The target is a head-to-tail stopper, a protein of the connector between a bacteriophage's head and tail.

Target sequence: MDTLGGQRVAIVWDVPVLDGQGDPILDEYRKPQVTERVVWVDNCLFEVQSTAEDNQGITTTTTEQSWAFLPVIDGHIPAVDGSGVAAPVAVADIRSAHRIRHLGRDHSMVGDAVLEFDLDGREDHVFCICQRRVG

Starting nanobody (VHH) sequence: EVQLVESGGGVVQPGGSLRLSCAASGSISSMVIMYWYRQAAGIERELIATIHSSGGIMYVDSVKGRFTISRDNSENTMYLQMNSLRAEDTGLYYCAALVRRSGSWYKYWGQGTLVTVSS

Structure prediction before any mutation:
Amino acid sequence: MDTLGGQRVAIVWDVPVLDGQGDPILDEYRKPQVTERVVWVDNCLFEVQSTAEDNQGITTTTTEQSWAFLPVIDGHIPAVDGSGVAAPVAVADIRSAHRIRHLGRDHSMVGDAVLEFDLDGREDHVFCICQRRVG
Amino acid sequence: EVQLVESGGGVVQPGGSLRLSCAASGSISSMVIMYWYRQAAGIERELIATIHSSGGIMYVDSVKGRFTISRDNSENTMYLQMNSLRAEDTGLYYCAALVRRSGSWYKYWGQGTLVTVSS
């Protein structure tokens, strides 16, 4: 029997940079500038499930698929920002554009996050399939 | 405490089939993920297939289309049907189970069952 979990991951997404009027600041191509929002989640499990190599010609591409399990309390993932201030994330707000950061590496979500329940029917955790291309 | 016991390994010719079983002492309906791993001599243990409690299944590329994972909650057993076996499938096959208990994650391992594919 191995005890797993107790890992820390981040939920990461892009947010627009706003000026003093609340309007998006645009880059030189008239697209909104973005910055990362990062919140940290304790008591997670992040587990690599497979790696696949695609050897087309002389180039090798590796795809790493992993599973992430994040705790849920009352519809929210408990999280803190970079200052340690509570910043929970509502499960309903998680989108496929969110990323999971583990050990400094970003993994894209594959499909939607799935809310899962314990045997008593209470919300327990979110299950995310994650993917990272290396190559 | 969960115990897992694999069975069904043996010697089989290339192209043959085997069905492995993983019997659990705890209810498998409470196991979030059940896994099959294999380990050939001199190689690190590799994951080959998983089944999630919601029914989601994953296979690694080397076994896709040849192996089928399933579970039977009434028999408290997970299965691995292995078809079109090859020499490179030879190894010790382990089952494992992931259990969430009291806010923590626990992974339990079986002892393994040997599969030999040879003429």

The site spanned the target's N-terminal segment, a hydrophobic patch (L4, L45, W67, F69, F127) and several acidic residues (D2, E47, E116, D124). The binder's CDR3 paired backbone to backbone with the N-terminal strand, while CDR1, CDR2 and framework residues added side-chain contacts. Numbering is sequential along each chain, not by an antibody scheme, and every swap is in the binder. All structures and outcomes here were computed, with no binding measurements behind them.

## Mutant 1: positions 32, 100 and 106

V to L at position 32, R to S at position 100 and Y to R at position 106 were together predicted to destabilize the complex greatly. Binder R100 had formed a salt bridge with target D124, and Y106 had rested on target M1 and T3, while V32 made little contact. No reliable pose emerged, and no single swap could be blamed.

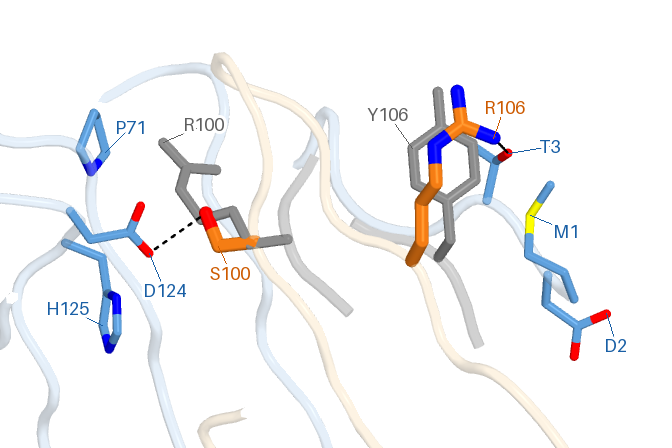
The swaps at positions 100 and 106 near target M1, T3 and D124, with old side chains gray, new ones orange and target residues blue. Dashes in these pictures mark polar contacts in a single prediction; the text goes by what most predictions agree on, which may be fewer bonds.

## Mutant 2: positions 50 and 98

T to F at position 50 with L to Y at position 98 gave a far poorer predicted binder. T50 had lain against target W67, and L98 against target L45 and F69. The larger rings may have overcrowded this patch, though their placement was uncertain.

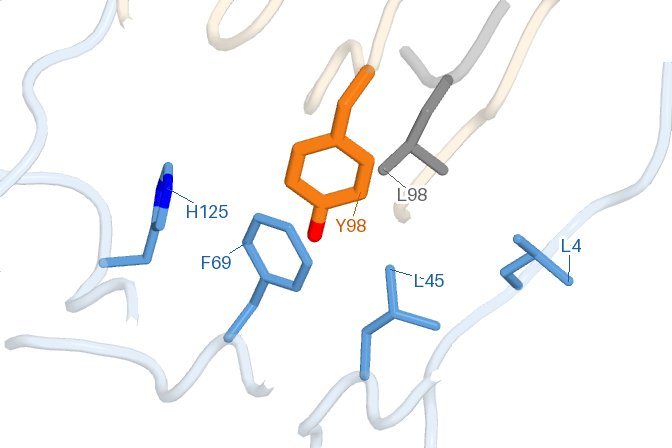
L to Y at position 98, beside target L4, L45 and F69.

## Mutant 3: positions 58 and 106

M to T at position 58 with Y to H at position 106 came out far behind in the prediction. M58 had only grazed the target, so poorer packing of residue 106 on target M1 and T3 was a plausible cause, but there was no dependable pose to check.

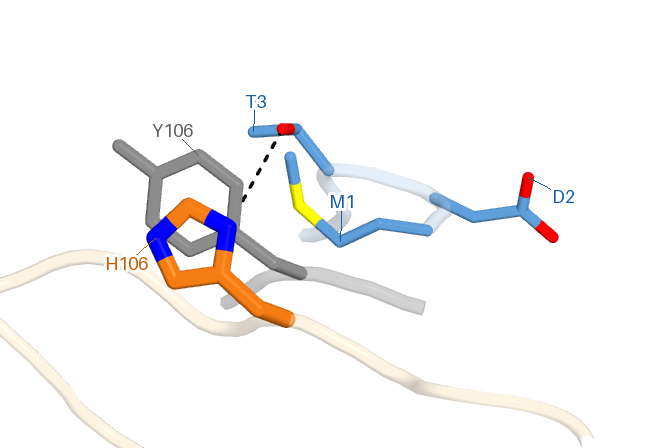
Y to H at position 106, beside target M1, D2 and T3.

## Mutant 4: positions 52, 98 and 106

H to N at position 52, L to F at position 98 and Y to T at position 106 were jointly predicted to be very damaging. H52 had hydrogen-bonded to target E116 and leaned on target F127. With three interface residues altered and the binding mode unresolved, the effects could not be separated.

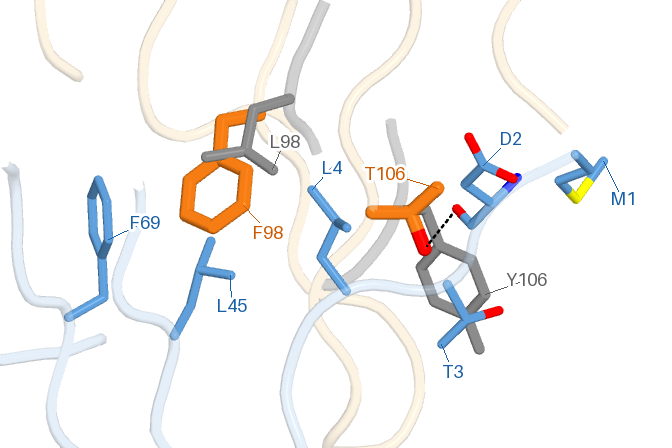
L to F at position 98 and Y to T at position 106, near target M1, T3, L45 and F69.

## Mutant 5: position 35

Y to K at position 35 was predicted to be deleterious. The tyrosine had both hydrogen-bonded to target E47 and packed against it. Lysine might seem a natural partner for glutamate, yet no convincing pose resulted, suggesting that a flexible charged chain could not replace the rigid ring and its hydroxyl.

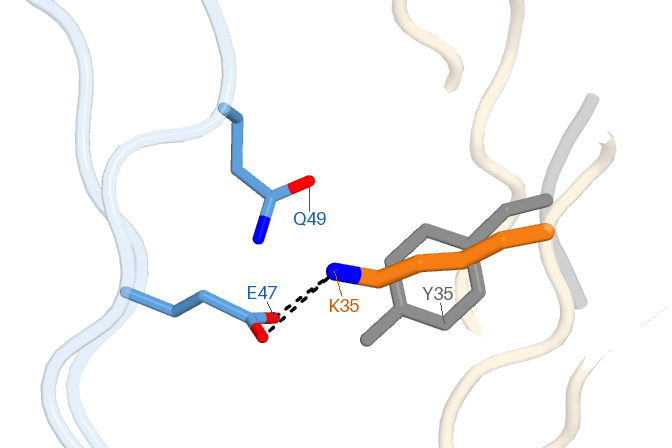
Y to K at position 35, beside target E47 and Q49.

## Mutant 6: position 107

K to V at position 107 made a poorer predicted binder. Lysine had formed a salt bridge with target E47, touched L4 and shared a backbone hydrogen bond with D2. The new pose was uncertain, but short, uncharged valine cannot keep that salt bridge, which probably mattered.

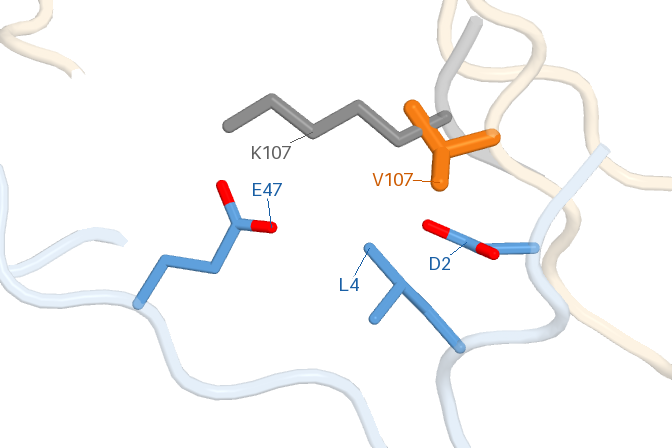
K to V at position 107, among target D2, L4 and E47.

## Mutant 7: positions 30 and 108

S to T at position 30 with Y to W at position 108 was predicted to be neutral. Tryptophan lay on target M1 as tyrosine had. T30 sat more firmly against target L119, and binder M58 against target W67, but the added contact brought no evident advantage. The start remained the best design so far.

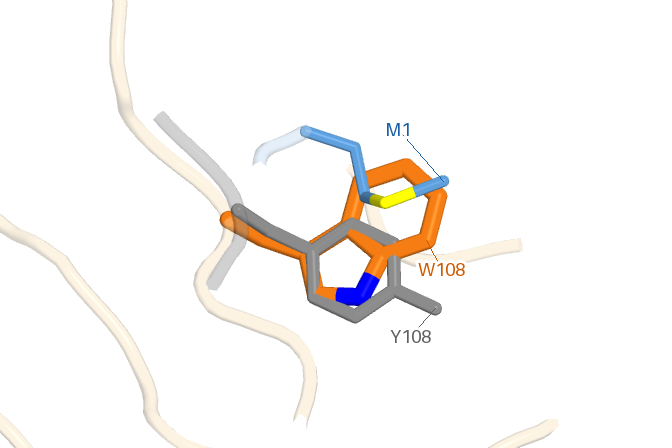
Y to W at position 108, beside target M1.

## Mutant 8: positions 52, 58 and 108

The prediction put H to N at position 52, M to I at position 58 and Y to M at position 108 far behind as a set. Two rings were removed, one from target F127 and one from target M1. Either loss might have contributed, but the mutant could not be placed reliably.

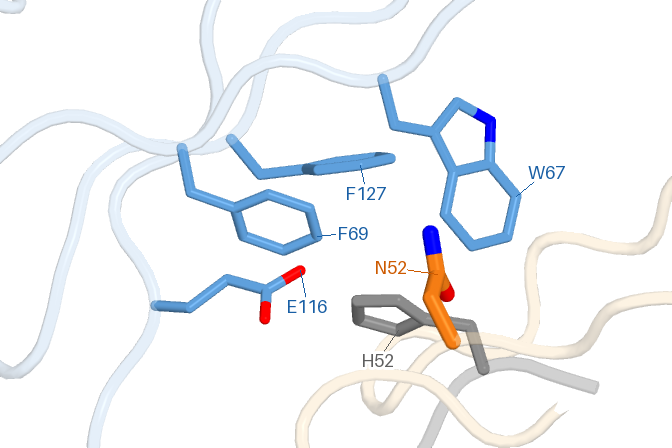
H to N at position 52, near target E116 and F127.

## Mutant 9: positions 100 and 108

R to G at position 100 with Y to L at position 108 was predicted to destabilize the complex severely. Glycine gave up the salt bridge to target D124 and may have loosened CDR3, while leucine replaced the ring on target M1. No trustworthy structure distinguished these explanations.

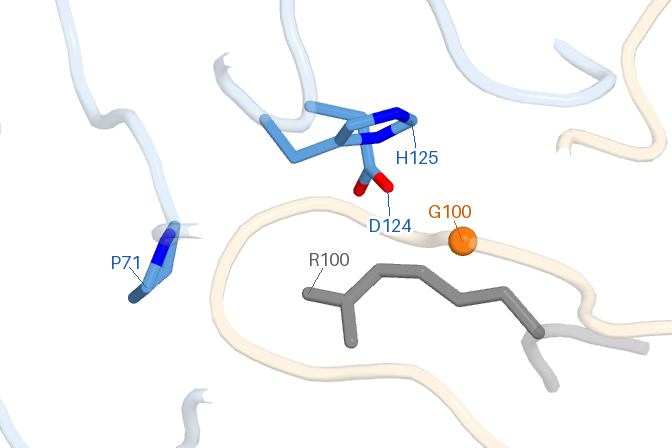
R to G at position 100, near target P71, D124 and H125.

## Mutant 10: positions 30, 59 and 107

S to N at position 30, Y to H at position 59 and K to R at position 107 together came out ahead in the prediction. N30 packed against target L119, which serine had only brushed, and position 59 had no steady contact either way. Arginine kept lysine's contacts with target D2, L4 and E47, and its broad charged group may suit these acidic surroundings, although no swap was isolated. All three were carried forward.

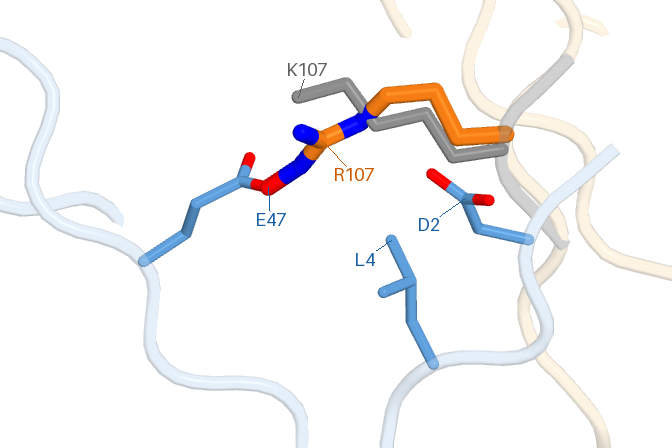
K to R at position 107, among target D2, L4 and E47.

## Mutant 11: position 100

R to H at position 100 was predicted to stabilize the complex. Histidine still packed against target D124, with a hydrogen bond replacing the salt bridge. A compact polar ring apparently served better here than a long charged chain, and this mutant became the best design so far.

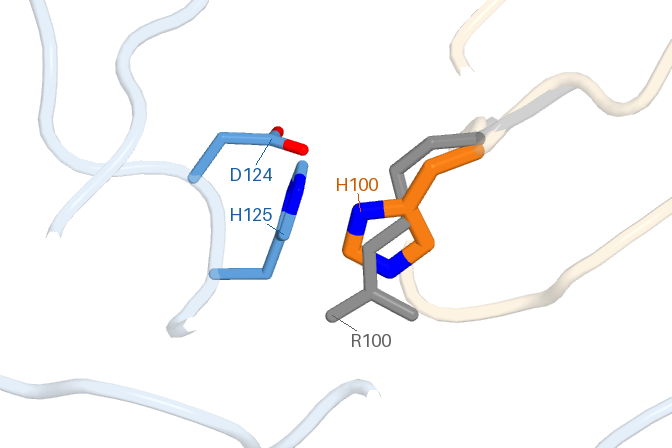
R to H at position 100, beside target D124 and H125.

## Mutant 12: position 107

R to Y at position 107 was predicted to be strongly deleterious. In the best design so far, arginine formed salt bridges with both target D2 and E47. Tyrosine, like valine earlier, left the pose unsettled, consistent with a need for positive charge here.

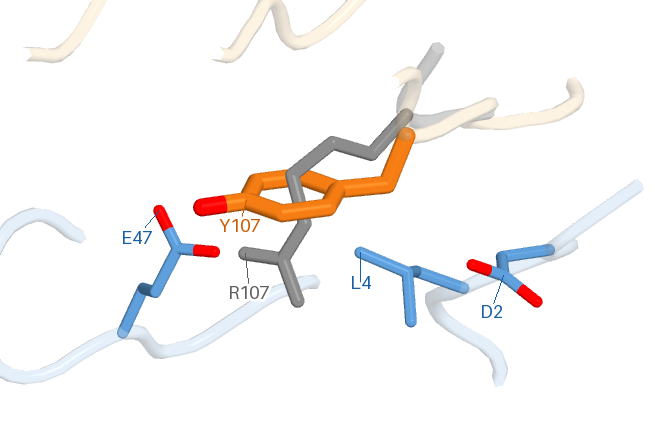
R to Y at position 107, among target D2, L4 and E47.

## Mutant 13: positions 30 and 58

N to S at position 30, a reversion, with M to H at position 58 gave a better predicted binder. Both positions lost contact: N30 had packed on target L119 and M58 on target Q49 and S50, whereas their replacements only skimmed the surface.

The pose shifted, however. Binder S29 gained a backbone hydrogen bond with target L119, M31 settled against that leucine, and V32 met target D118. These gains may have outweighed the loss of Y35's hydrogen bond to target E47 and of packing by I33 and L47 on target W67 and Q49, respectively. Both swaps were kept.

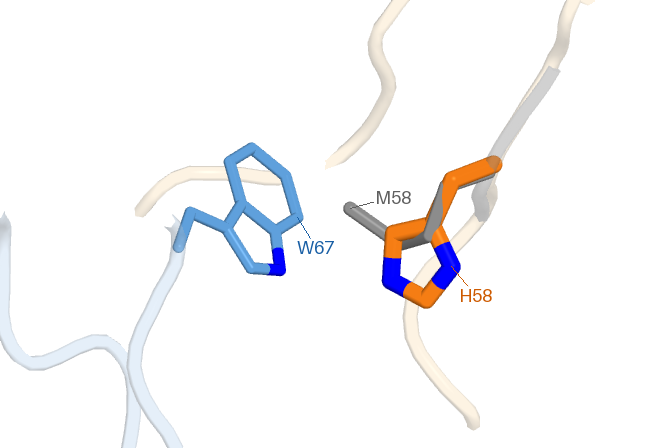
M to H at position 58 near target W67, with the old binder laid onto the new pose.

## Mutant 14: position 29

S to R at position 29 was predicted to be damaging. The backbone hydrogen bond with target L119 disappeared as the pose shifted again, and binder M31 and V32 lost their packing on that loop. Some earlier contacts returned, including Y35's bond to target E47, apparently without compensating.

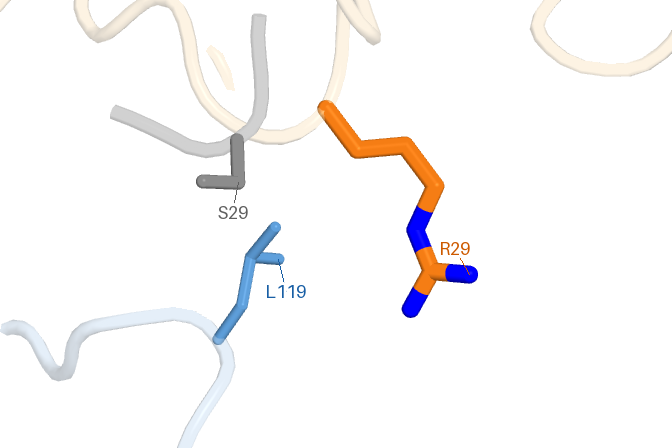
S to R at position 29 near target L119, with the old binder laid onto the new pose.

## Mutant 15: position 106

Y to L at position 106 came out far behind in the prediction. Leucine still touched target M1 and T3, though binder S29 lost its bond to target L119. A flat ring may fit this segment better, but the local contacts did not explain so large a drop.

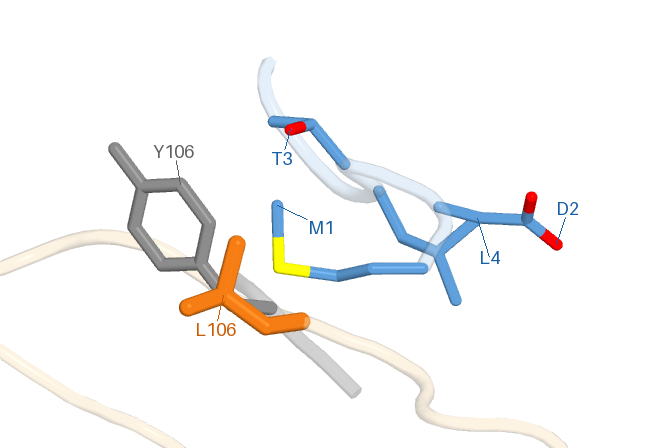
Y to L at position 106, along target M1 to L4.

## Mutant 16: positions 31, 54 and 105

M to V at position 31, S to N at position 54 and W to Y at position 105 yielded a poorer predicted binder. The shorter V31 scarcely reached target L119, and position 54 stayed peripheral. Y105 still packed on target L4, L45 and F69, but lacked tryptophan's contact with H125 and its hydrogen bonds to the G5 and N43 backbones. Losses at either 31 or 105 could have been responsible.

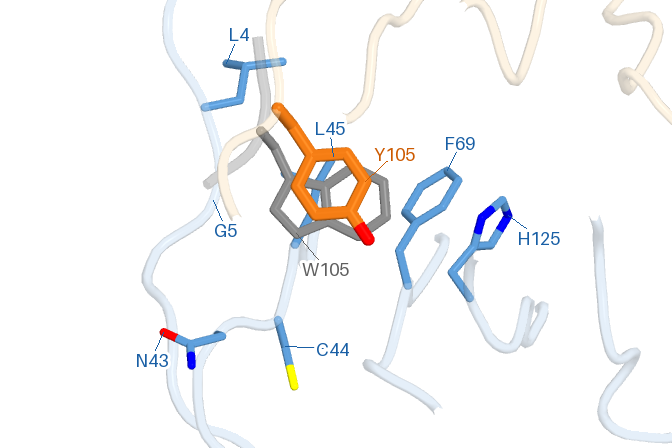
W to Y at position 105, among target L4, N43, L45, F69 and H125.

## Mutant 17: positions 100 and 105

H to V at position 100 with W to Y at position 105 was predicted to be highly damaging. Valine touched target H125 instead of hydrogen-bonding to D124. Y105 hydrogen-bonded to the backbones of target N43 and F69 but again missed H125, and CDR1 lost contacts with target D118 and L119. The tyrosine's new contacts seemingly could not offset these losses.

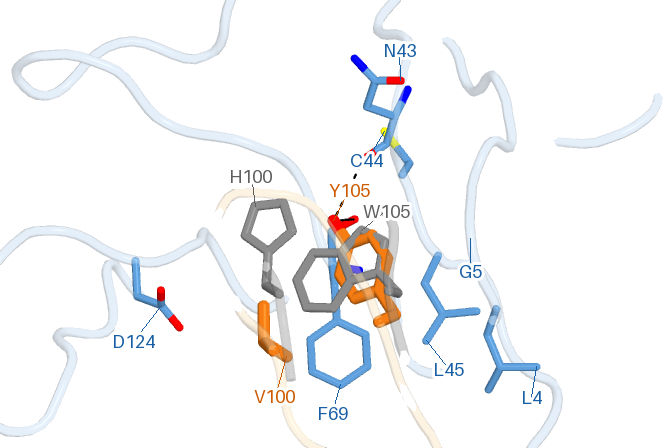
H to V at position 100 and W to Y at position 105, near target L4, N43, F69 and D124.

## What this target wants

The best design overall was mutant 13, a far better predicted binder than the start, from which it differed by H58, H59, H100 and R107.

Final sequence: EVQLVESGGGVVQPGGSLRLSCAASGSISSMVIMYWYRQAAGIERELIATIHSSGGIHHVDSVKGRFTISRDNSENTMYLQMNSLRAEDTGLYYCAALVHRSGSWYRYWGQGTLVTVSS

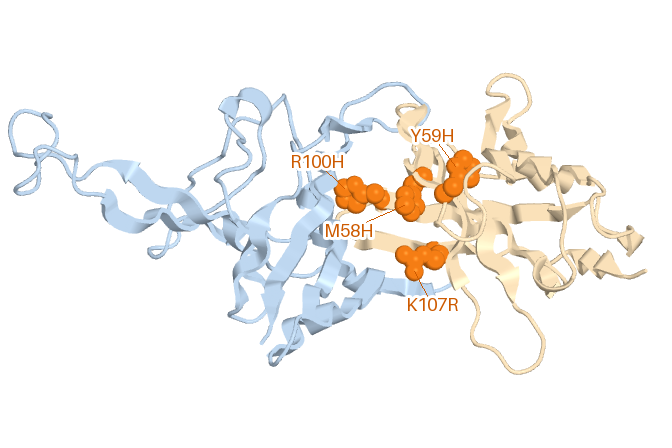
The final complex, with the target pale blue, the binder pale orange and side chains that differ from the start as orange spheres.

The predictions favored a CDR3 paired with the target's N-terminal strand, with tryptophan at 105 on the hydrophobic patch, tyrosine at 106 over target M1 and T3, and a positive side chain at 107 facing target E47. Histidine was preferred at 100, hydrogen-bonding to target D124, and either tyrosine or tryptophan appeared acceptable at 108.

The favored pose also set binder S29, M31 and V32 against the target's D118 and L119 loop. Binder T50 and L98 offered modest-sized side chains to the hydrophobic patch, and H52 a polar ring to target E116 and F127, though these three were changed only in combinations.

The predictions argued most directly against losing the charge at 107 or the ring at 106, and against lysine at 35 or arginine at 29. Even on this acidic site, they favored positive charge only in particular places.